# Nanobody design against a transposon-transfer assisting protein

The target was a bacterial transposon-transfer assisting protein.

Target sequence: MNITFEERQLMSLYNTGTRVGLIAALEEMRGYLAADETELRELTDNAAAKLRRMSDAEYDALDLFPDFEKEDMDAE

Starting nanobody, numbered sequentially along the chain: QLQLVESGGGLVQAGGSMRLSCAASGSTFLITMGWHRQAPGKQRELVAAIKLESTSYDDSVKGRFTISRDNTKNTVYLQMNSLKVEDTAVYYCARLNFSSGEALYWGQGTQVTVSS

The two are predicted to dock like this:
């Protein structure tokens, strides 16, 4: 599955260590977007849709850890 | 109900360093954030912004200031090095519109005073 650069950045930013957790984080964030943030809303929706279609193994292969922010997160 | 609370300001000698913190309440919601400053008698100006993983800076602070983010702590930072008297201002953390870059929400501000 092809993940765009911006989609990958957004996923990395909200990554919780699990695919389902990342989807939930993106959906929560989506609720705080201003009405005129249509570009970010579309980006968020596209990222979430790709996460829903992929397997947990495909998610693990994305390597969404750009730094050490996730060291305290529980495993999936 | 996003709330932004700045801290870390104070008095510092010229040439010194200081790190400002901006804690966001309620959400992991730091996609597009900025630091602005307002000196007495002047308009508030953007000095640093972070959008996803990209950062940008006003020319007056490039190479001296660094914006960063820790999304697990819902906190944005501004590391200020090589401080100058003209950096004296109230510094405001802001949530920015992703597309336009205009501030949507402001913090209360933290005073930074650089003495010679």
């Amino acid at each position: 599955m092809n993940i765009t650069f911006e989609e990958r950045q957004l996923m990395s930013l909200y990554n919780t260590g699990t695919r389902v957790g990342l989807i939930a984080a993106l959906e929560e964030m989506r609720g705080y977007l201003a009405a005129d943030e249509t570009e970010l809303r579309e980006l968020t929706d596209n990222a979430a849709a790709k996460l829903r279609r992929m397997s947990d193994a495909e998610y693990d292969a994305l390597d969404l850890f750009p730094d050490f922010e996730k060291e305290d997160m529980d495993a999936e | 109900q996003l709330q932004l609370v700045e801290s870390g300001g104070g008095l510092v000698q010229a040439g010194g360093s200081m790190r400002l913190s901006c804690a966001a309440s309620g959400s992991t919601f730091l996609i597009t954030m900025g630091w602005h400053r307002q000196a007495p008698g002047k308009q508030r100006e953007l000095v640093a912004a972070i959008k996803l993983e990209s950062t940008s800076y006003d020319d007056s602070v490039k190479g001296r200031f660094t914006i960063s983010r820790d999304n697990t702590k819902n906190t944005v930072y501004l590391q200020m090095n090589s401080l100058k008297v003209e950096d004296t201002a109230v510094y405001y953390c802001a949530r920015l519109n992703f597309s336009s870059g205009e501030a949507l929400y402001w913090g209360q501000g933290t005073q930074v005073t650089v003495s010679s």

All structures and changes in binding were computed, not measured.

1. N97K and F98N were applied to CDR3 of the starting design, the first template (the best design so far). N97 had hydrogen-bonded to target D36 and touched E37, while F98 lay against target E39 and L40, its backbone bonded to E37. With both swaps, predicted binding was reduced. No reliable pose emerged, so neither swap could be blamed individually.

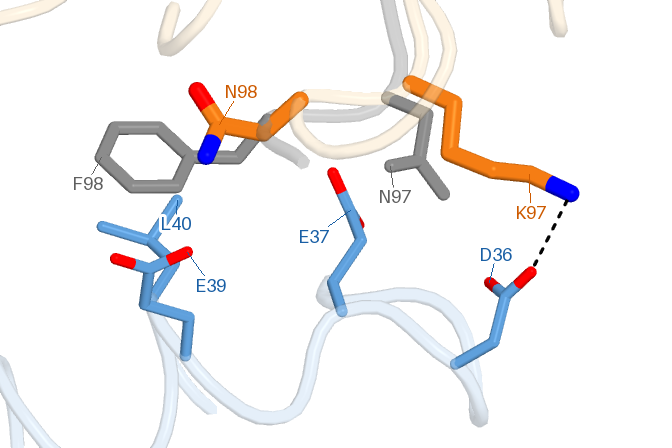
N97K and F98N by target D36, E37, E39 and L40, with old side chains gray, new ones orange and target residues blue. These views use one predicted model apiece and draw its polar contacts as dashes; the text counts only contacts that most of the models share.

2. I31G was paired with N97E. In CDR1, I31 had nestled among target L10, L13, Y14, M29 and L40, while N97 bonded to target D36. The variant was predicted to lower affinity. Its placement was uncertain, but glycine may have left the hydrophobic patch uncovered, and glutamate may have repelled the acidic target loop.

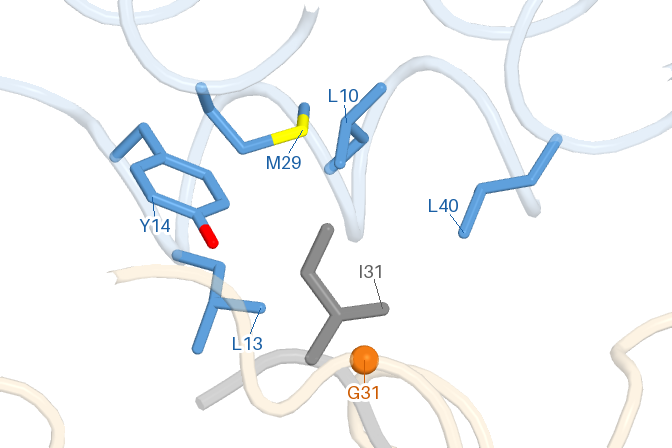
I31G among target L10, L13, Y14, M29 and L40.

3. S27N changed a CDR1 serine that only grazed target Y32. The binder's modelled hold was about the same, and the template stayed. N27 made a backbone hydrogen bond to target Y14, apparently with little net benefit.

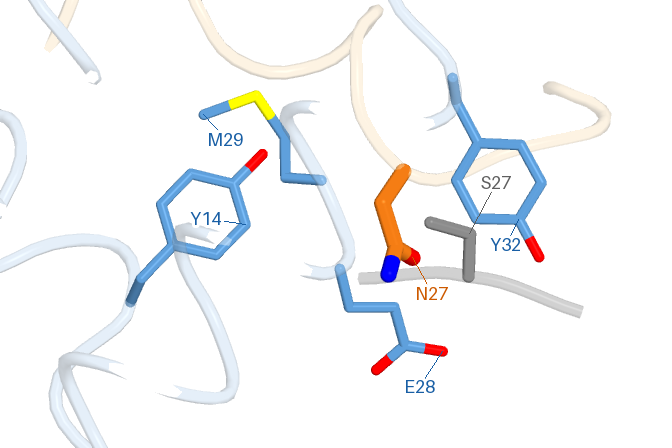
S27N near target Y14, E28, M29 and Y32.

4. F29N came with N97H. In CDR1, F29 had rested on target M29, Y32 and L33, while N97 bonded to target D36. The pair was computed to enhance affinity greatly and became the template. In a shifted pose, N29 touched target M29 and H97 bonded to the backbone of target D36. Binder E53 gained a backbone hydrogen bond to target Q9, and binder S99 a hydrogen bond to target E39. Backbone bonds from binder T28 to target Y14 and from binder F98 to target E37 were lost. The smaller residue at 29 may have let the loops settle better, though neither swap was tested alone.

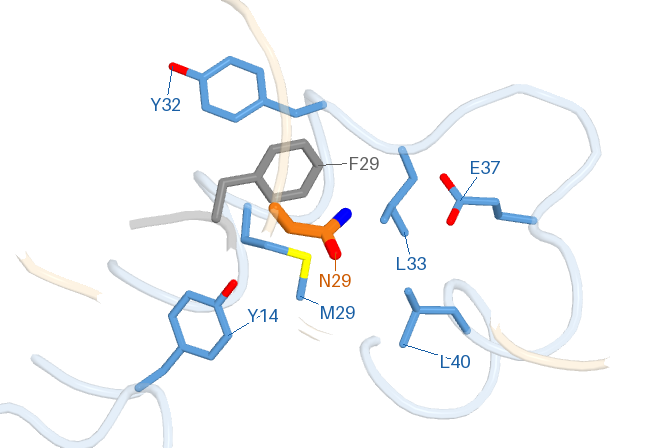
F29N near target Y14, M29, Y32 and L33.

5. S27N was combined with the reversion H97N. S27 had leaned on target Y32, and H97 had bonded to the backbone of target D36. Predicted affinity stayed roughly flat, and the template was kept. N27 still met target Y32, while N97 only brushed target D36 and E37. This suggested that histidine was not essential to the previous gain, unless N27 compensated for its loss.

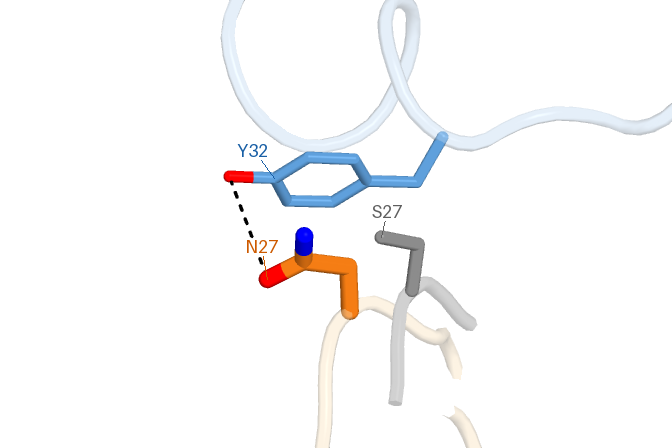
S27N beside target Y32.

6. L30P and E53L were tried together. L30 in CDR1 had no lasting target contact, whereas E53 in CDR2 hydrogen-bonded to target S12 and held Q9 through packing and a backbone bond. With these swaps, predicted binding was sharply reduced. P30 also stayed off the target, and L53 kept target Q9 but lost S12. Binder N29 gained target Y14, while binder I31 lost target L10. Leucine's inability to form a side-chain hydrogen bond, or proline's restraint of CDR1, could have been responsible.

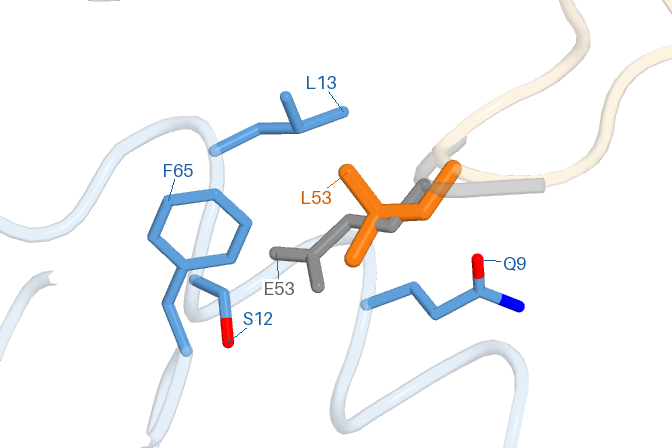
E53L near target Q9, S12, L13 and F65.

7. S27N was paired with K51R. S27 had rested on target Y32, and K51 in CDR2 had scarcely reached target E6 and Q9. The variant was predicted to enhance affinity, and both swaps entered the template. N27 kept the Y32 contact, while R51 formed salt bridges with target E6 and E39. Arginine's longer reach and broad charged group plausibly suited these two carboxylates, although K51R was never tested alone.

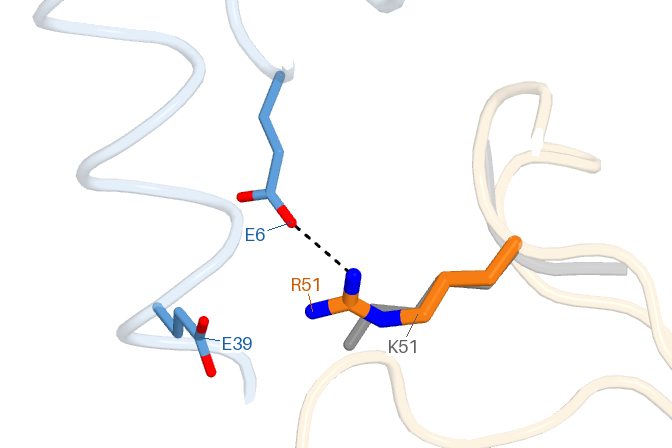
K51R with target E6 and E39.

8. N27Y and R95G changed the asparagine lying against target Y32 and a CDR3 arginine salt-bridged to target E37. The binder's modelled hold was much weaker. No dependable pose was found. Tyrosine may have crowded the contact, or glycine may have loosened the base of CDR3.

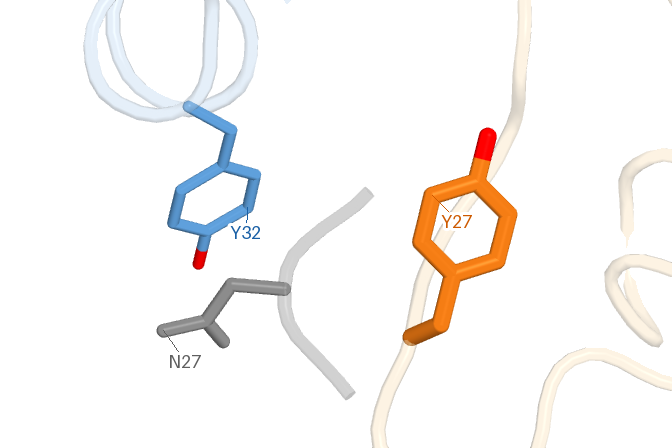
N27Y beside target Y32, overlaid on the earlier design's pose.

9. T28L came with F98R. T28 in CDR1 had skimmed target Y32, while F98 packed against target E39, L40 and L43. The pair was computed to reduce affinity greatly. The complex could not be placed with confidence, but a charged arginine would probably cover the two leucines poorly, despite the acidic residues nearby.

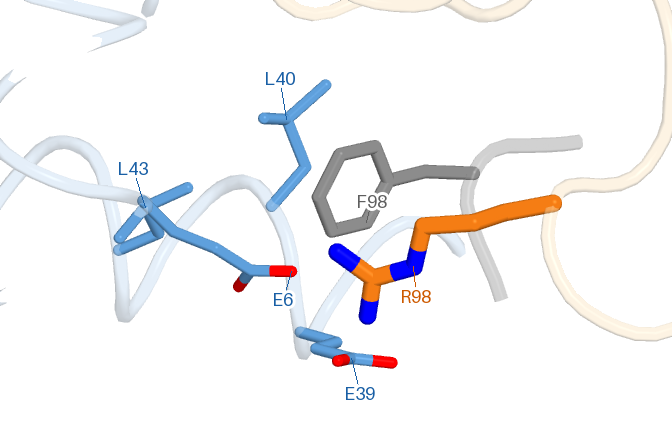
F98R near target E6, E39, L40 and L43, overlaid on the earlier design's pose.

10. F98N alone replaced the ring lying against target E39, L40 and L43. Predicted affinity went steeply down. The pose shifted, with N98 touching target E37 and L40 and making a backbone bond to E37. Binder H97 gained a hydrogen bond to target D36 and contact with E37, but binder R51 lost its bridge to target E39, and binder E53 its backbone bond to target Q9. The new polar contacts apparently could not replace a large nonpolar ring on this helix.

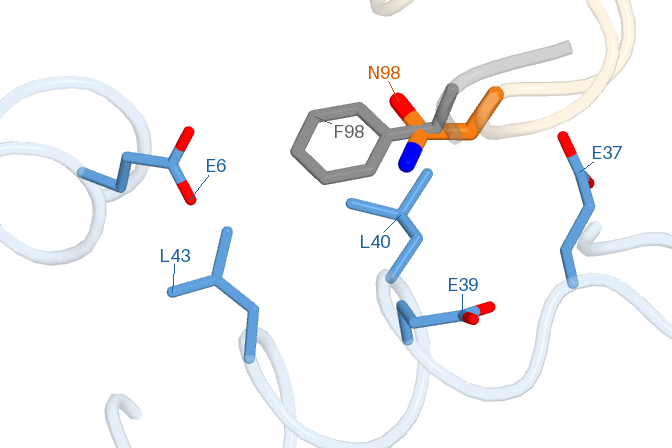
F98N near target E6, E37, E39, L40 and L43.

11. N29V and I31W both altered CDR1. N29 had lightly touched target Y14, M29, L33 and L40, and I31 had sat among target L10, Y14, M29 and L40. With these swaps, binding was expected to be greatly reduced. The pose was unresolved. Tryptophan may have been too bulky for the isoleucine's site, though valine could also have contributed.

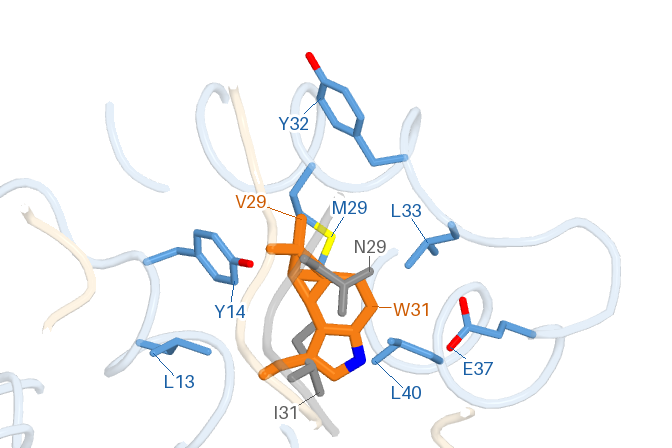
N29V and I31W near target L13, Y14, M29, L33 and L40.

12. I31E was combined with L52N. I31 had occupied the same hydrophobic patch, and L52 in CDR2 had lain along target E6, Q9 and L10. The variant was predicted to lower affinity severely. No trustworthy contacts could be assigned, but burying a charge and an amide around target L10 would likely be costly.

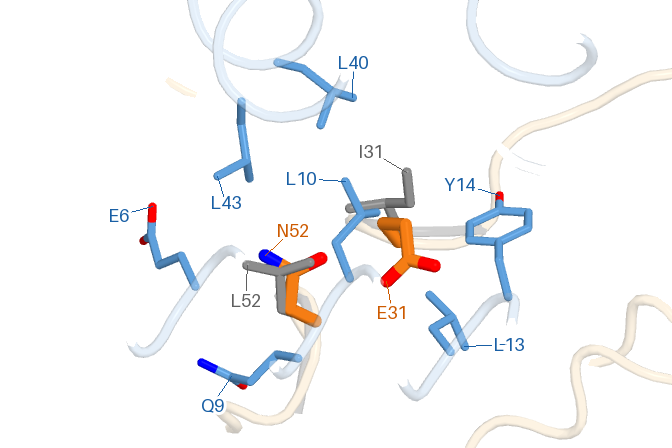
I31E and L52N near target E6, Q9, L10, Y14 and L40, overlaid on the earlier design's pose.

13. T28L was paired with F98V. T28 had grazed target Y32, and F98 had covered target E39, L40 and L43. The binder's computed hold was far weaker, with no convincing pose. Valine, though nonpolar, may have been too short to replace the ring. As in trial 9, the effect of T28L could not be separated.

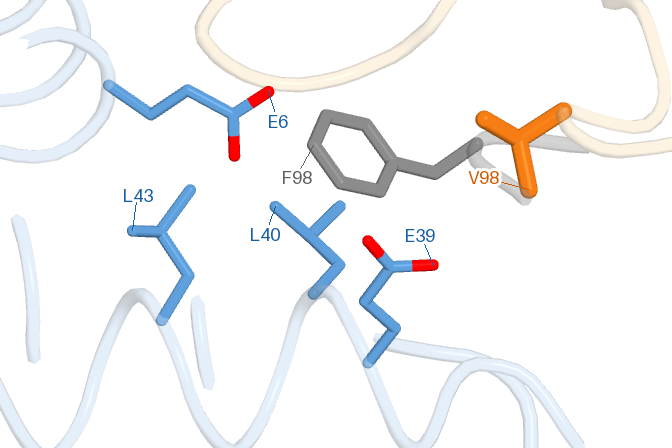
F98V near target E6, E39, L40 and L43, overlaid on the earlier design's pose.

14. R95H replaced the arginine salt-bridged to target E37. The swap was modelled as affinity-enhancing and joined the template. H95 made no lasting target contact, and binder R51 lost its bridge to target E39. However, binder H97 now packed against target E37, and binder F98 regained its backbone bond to that residue. The benefit seemed indirect, with the shorter side chain perhaps letting CDR3 fit more closely around the target loop.

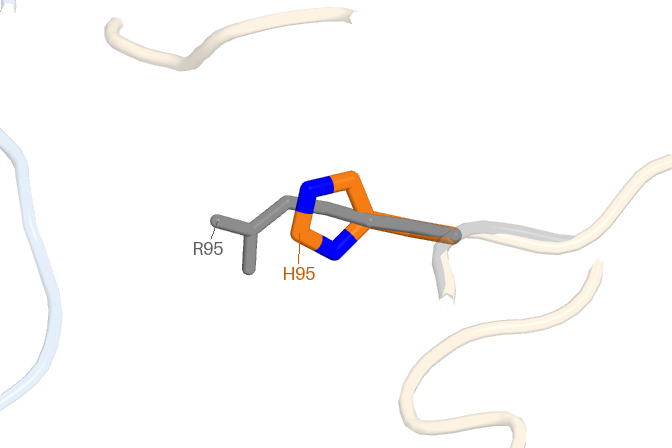
R95H, with the old binder overlaid on the new pose and no target residue close enough to draw.

15. S54N in CDR2 came with L96Y in CDR3. S54 had only brushed target Q9, and L96 target E37. Predicted affinity fell sharply. No reliable pose was obtained, and the faint original contacts did not explain the loss.

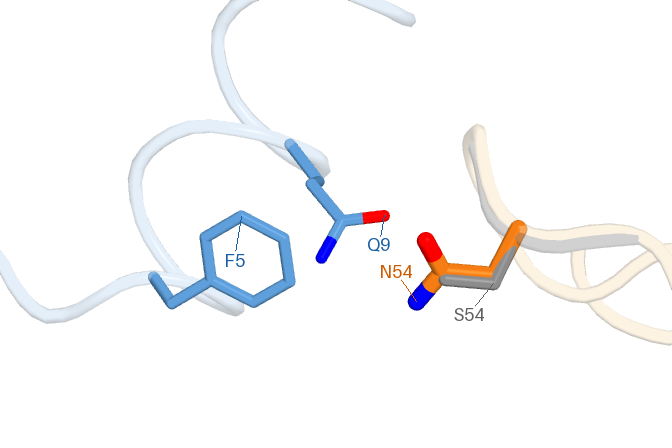
S54N near target F5 and Q9, overlaid on the earlier design's pose.

16. N27L and N29R changed the asparagines resting on target Y32 and M29, respectively. With both applied, predicted binding was greatly reduced. The binder's position was uncertain. A long, charged arginine may have fitted poorly beside target M29, although leucine's share was unknown.

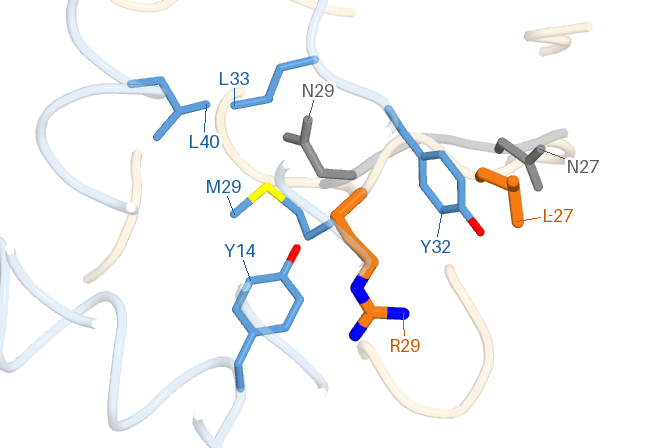
N27L and N29R near target Y14, M29, Y32, L33 and L40, overlaid on the earlier design's pose.

The best design was the template from trial 14, carrying S27N, F29N, K51R, R95H and N97H. It had a confidently modelled interface and was predicted to bind far better than the start.

Final sequence: QLQLVESGGGLVQAGGSMRLSCAASGNTNLITMGWHRQAPGKQRELVAAIRLESTSYDDSVKGRFTISRDNTKNTVYLQMNSLKVEDTAVYYCAHLHFSSGEALYWGQGTQVTVSS

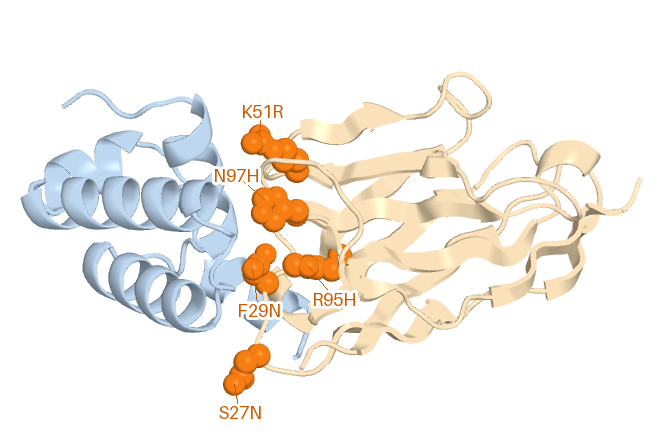
The final complex, with the target pale blue, the binder pale orange and side chains that differ from the start as orange spheres.

The predictions favored a binder that covered the target's helices with well-fitted nonpolar side chains: I31 against target L10, Y14, M29 and L40, L52 along target E6, Q9 and L10, and F98 over target E39, L40 and L43. Of these, only F98 was tested by a single swap. Around them, the favored design placed polar partners, with R51 at target E6, E53 at target Q9, H97 at target D36 and E37, and S99 at target E39. Framework R69 and N71 met target L13. Compact asparagine suited binder position 29, and histidine was preferred at 95 even at the cost of a salt bridge.

The predictions disfavored giving up the ring at binder position 98. On the weaker evidence of paired swaps, they also argued against glycine, charge or extra bulk at 31, larger residues at 27, valine or arginine at 29, proline at 30, asparagine at 52, leucine at 53 and glycine at 95.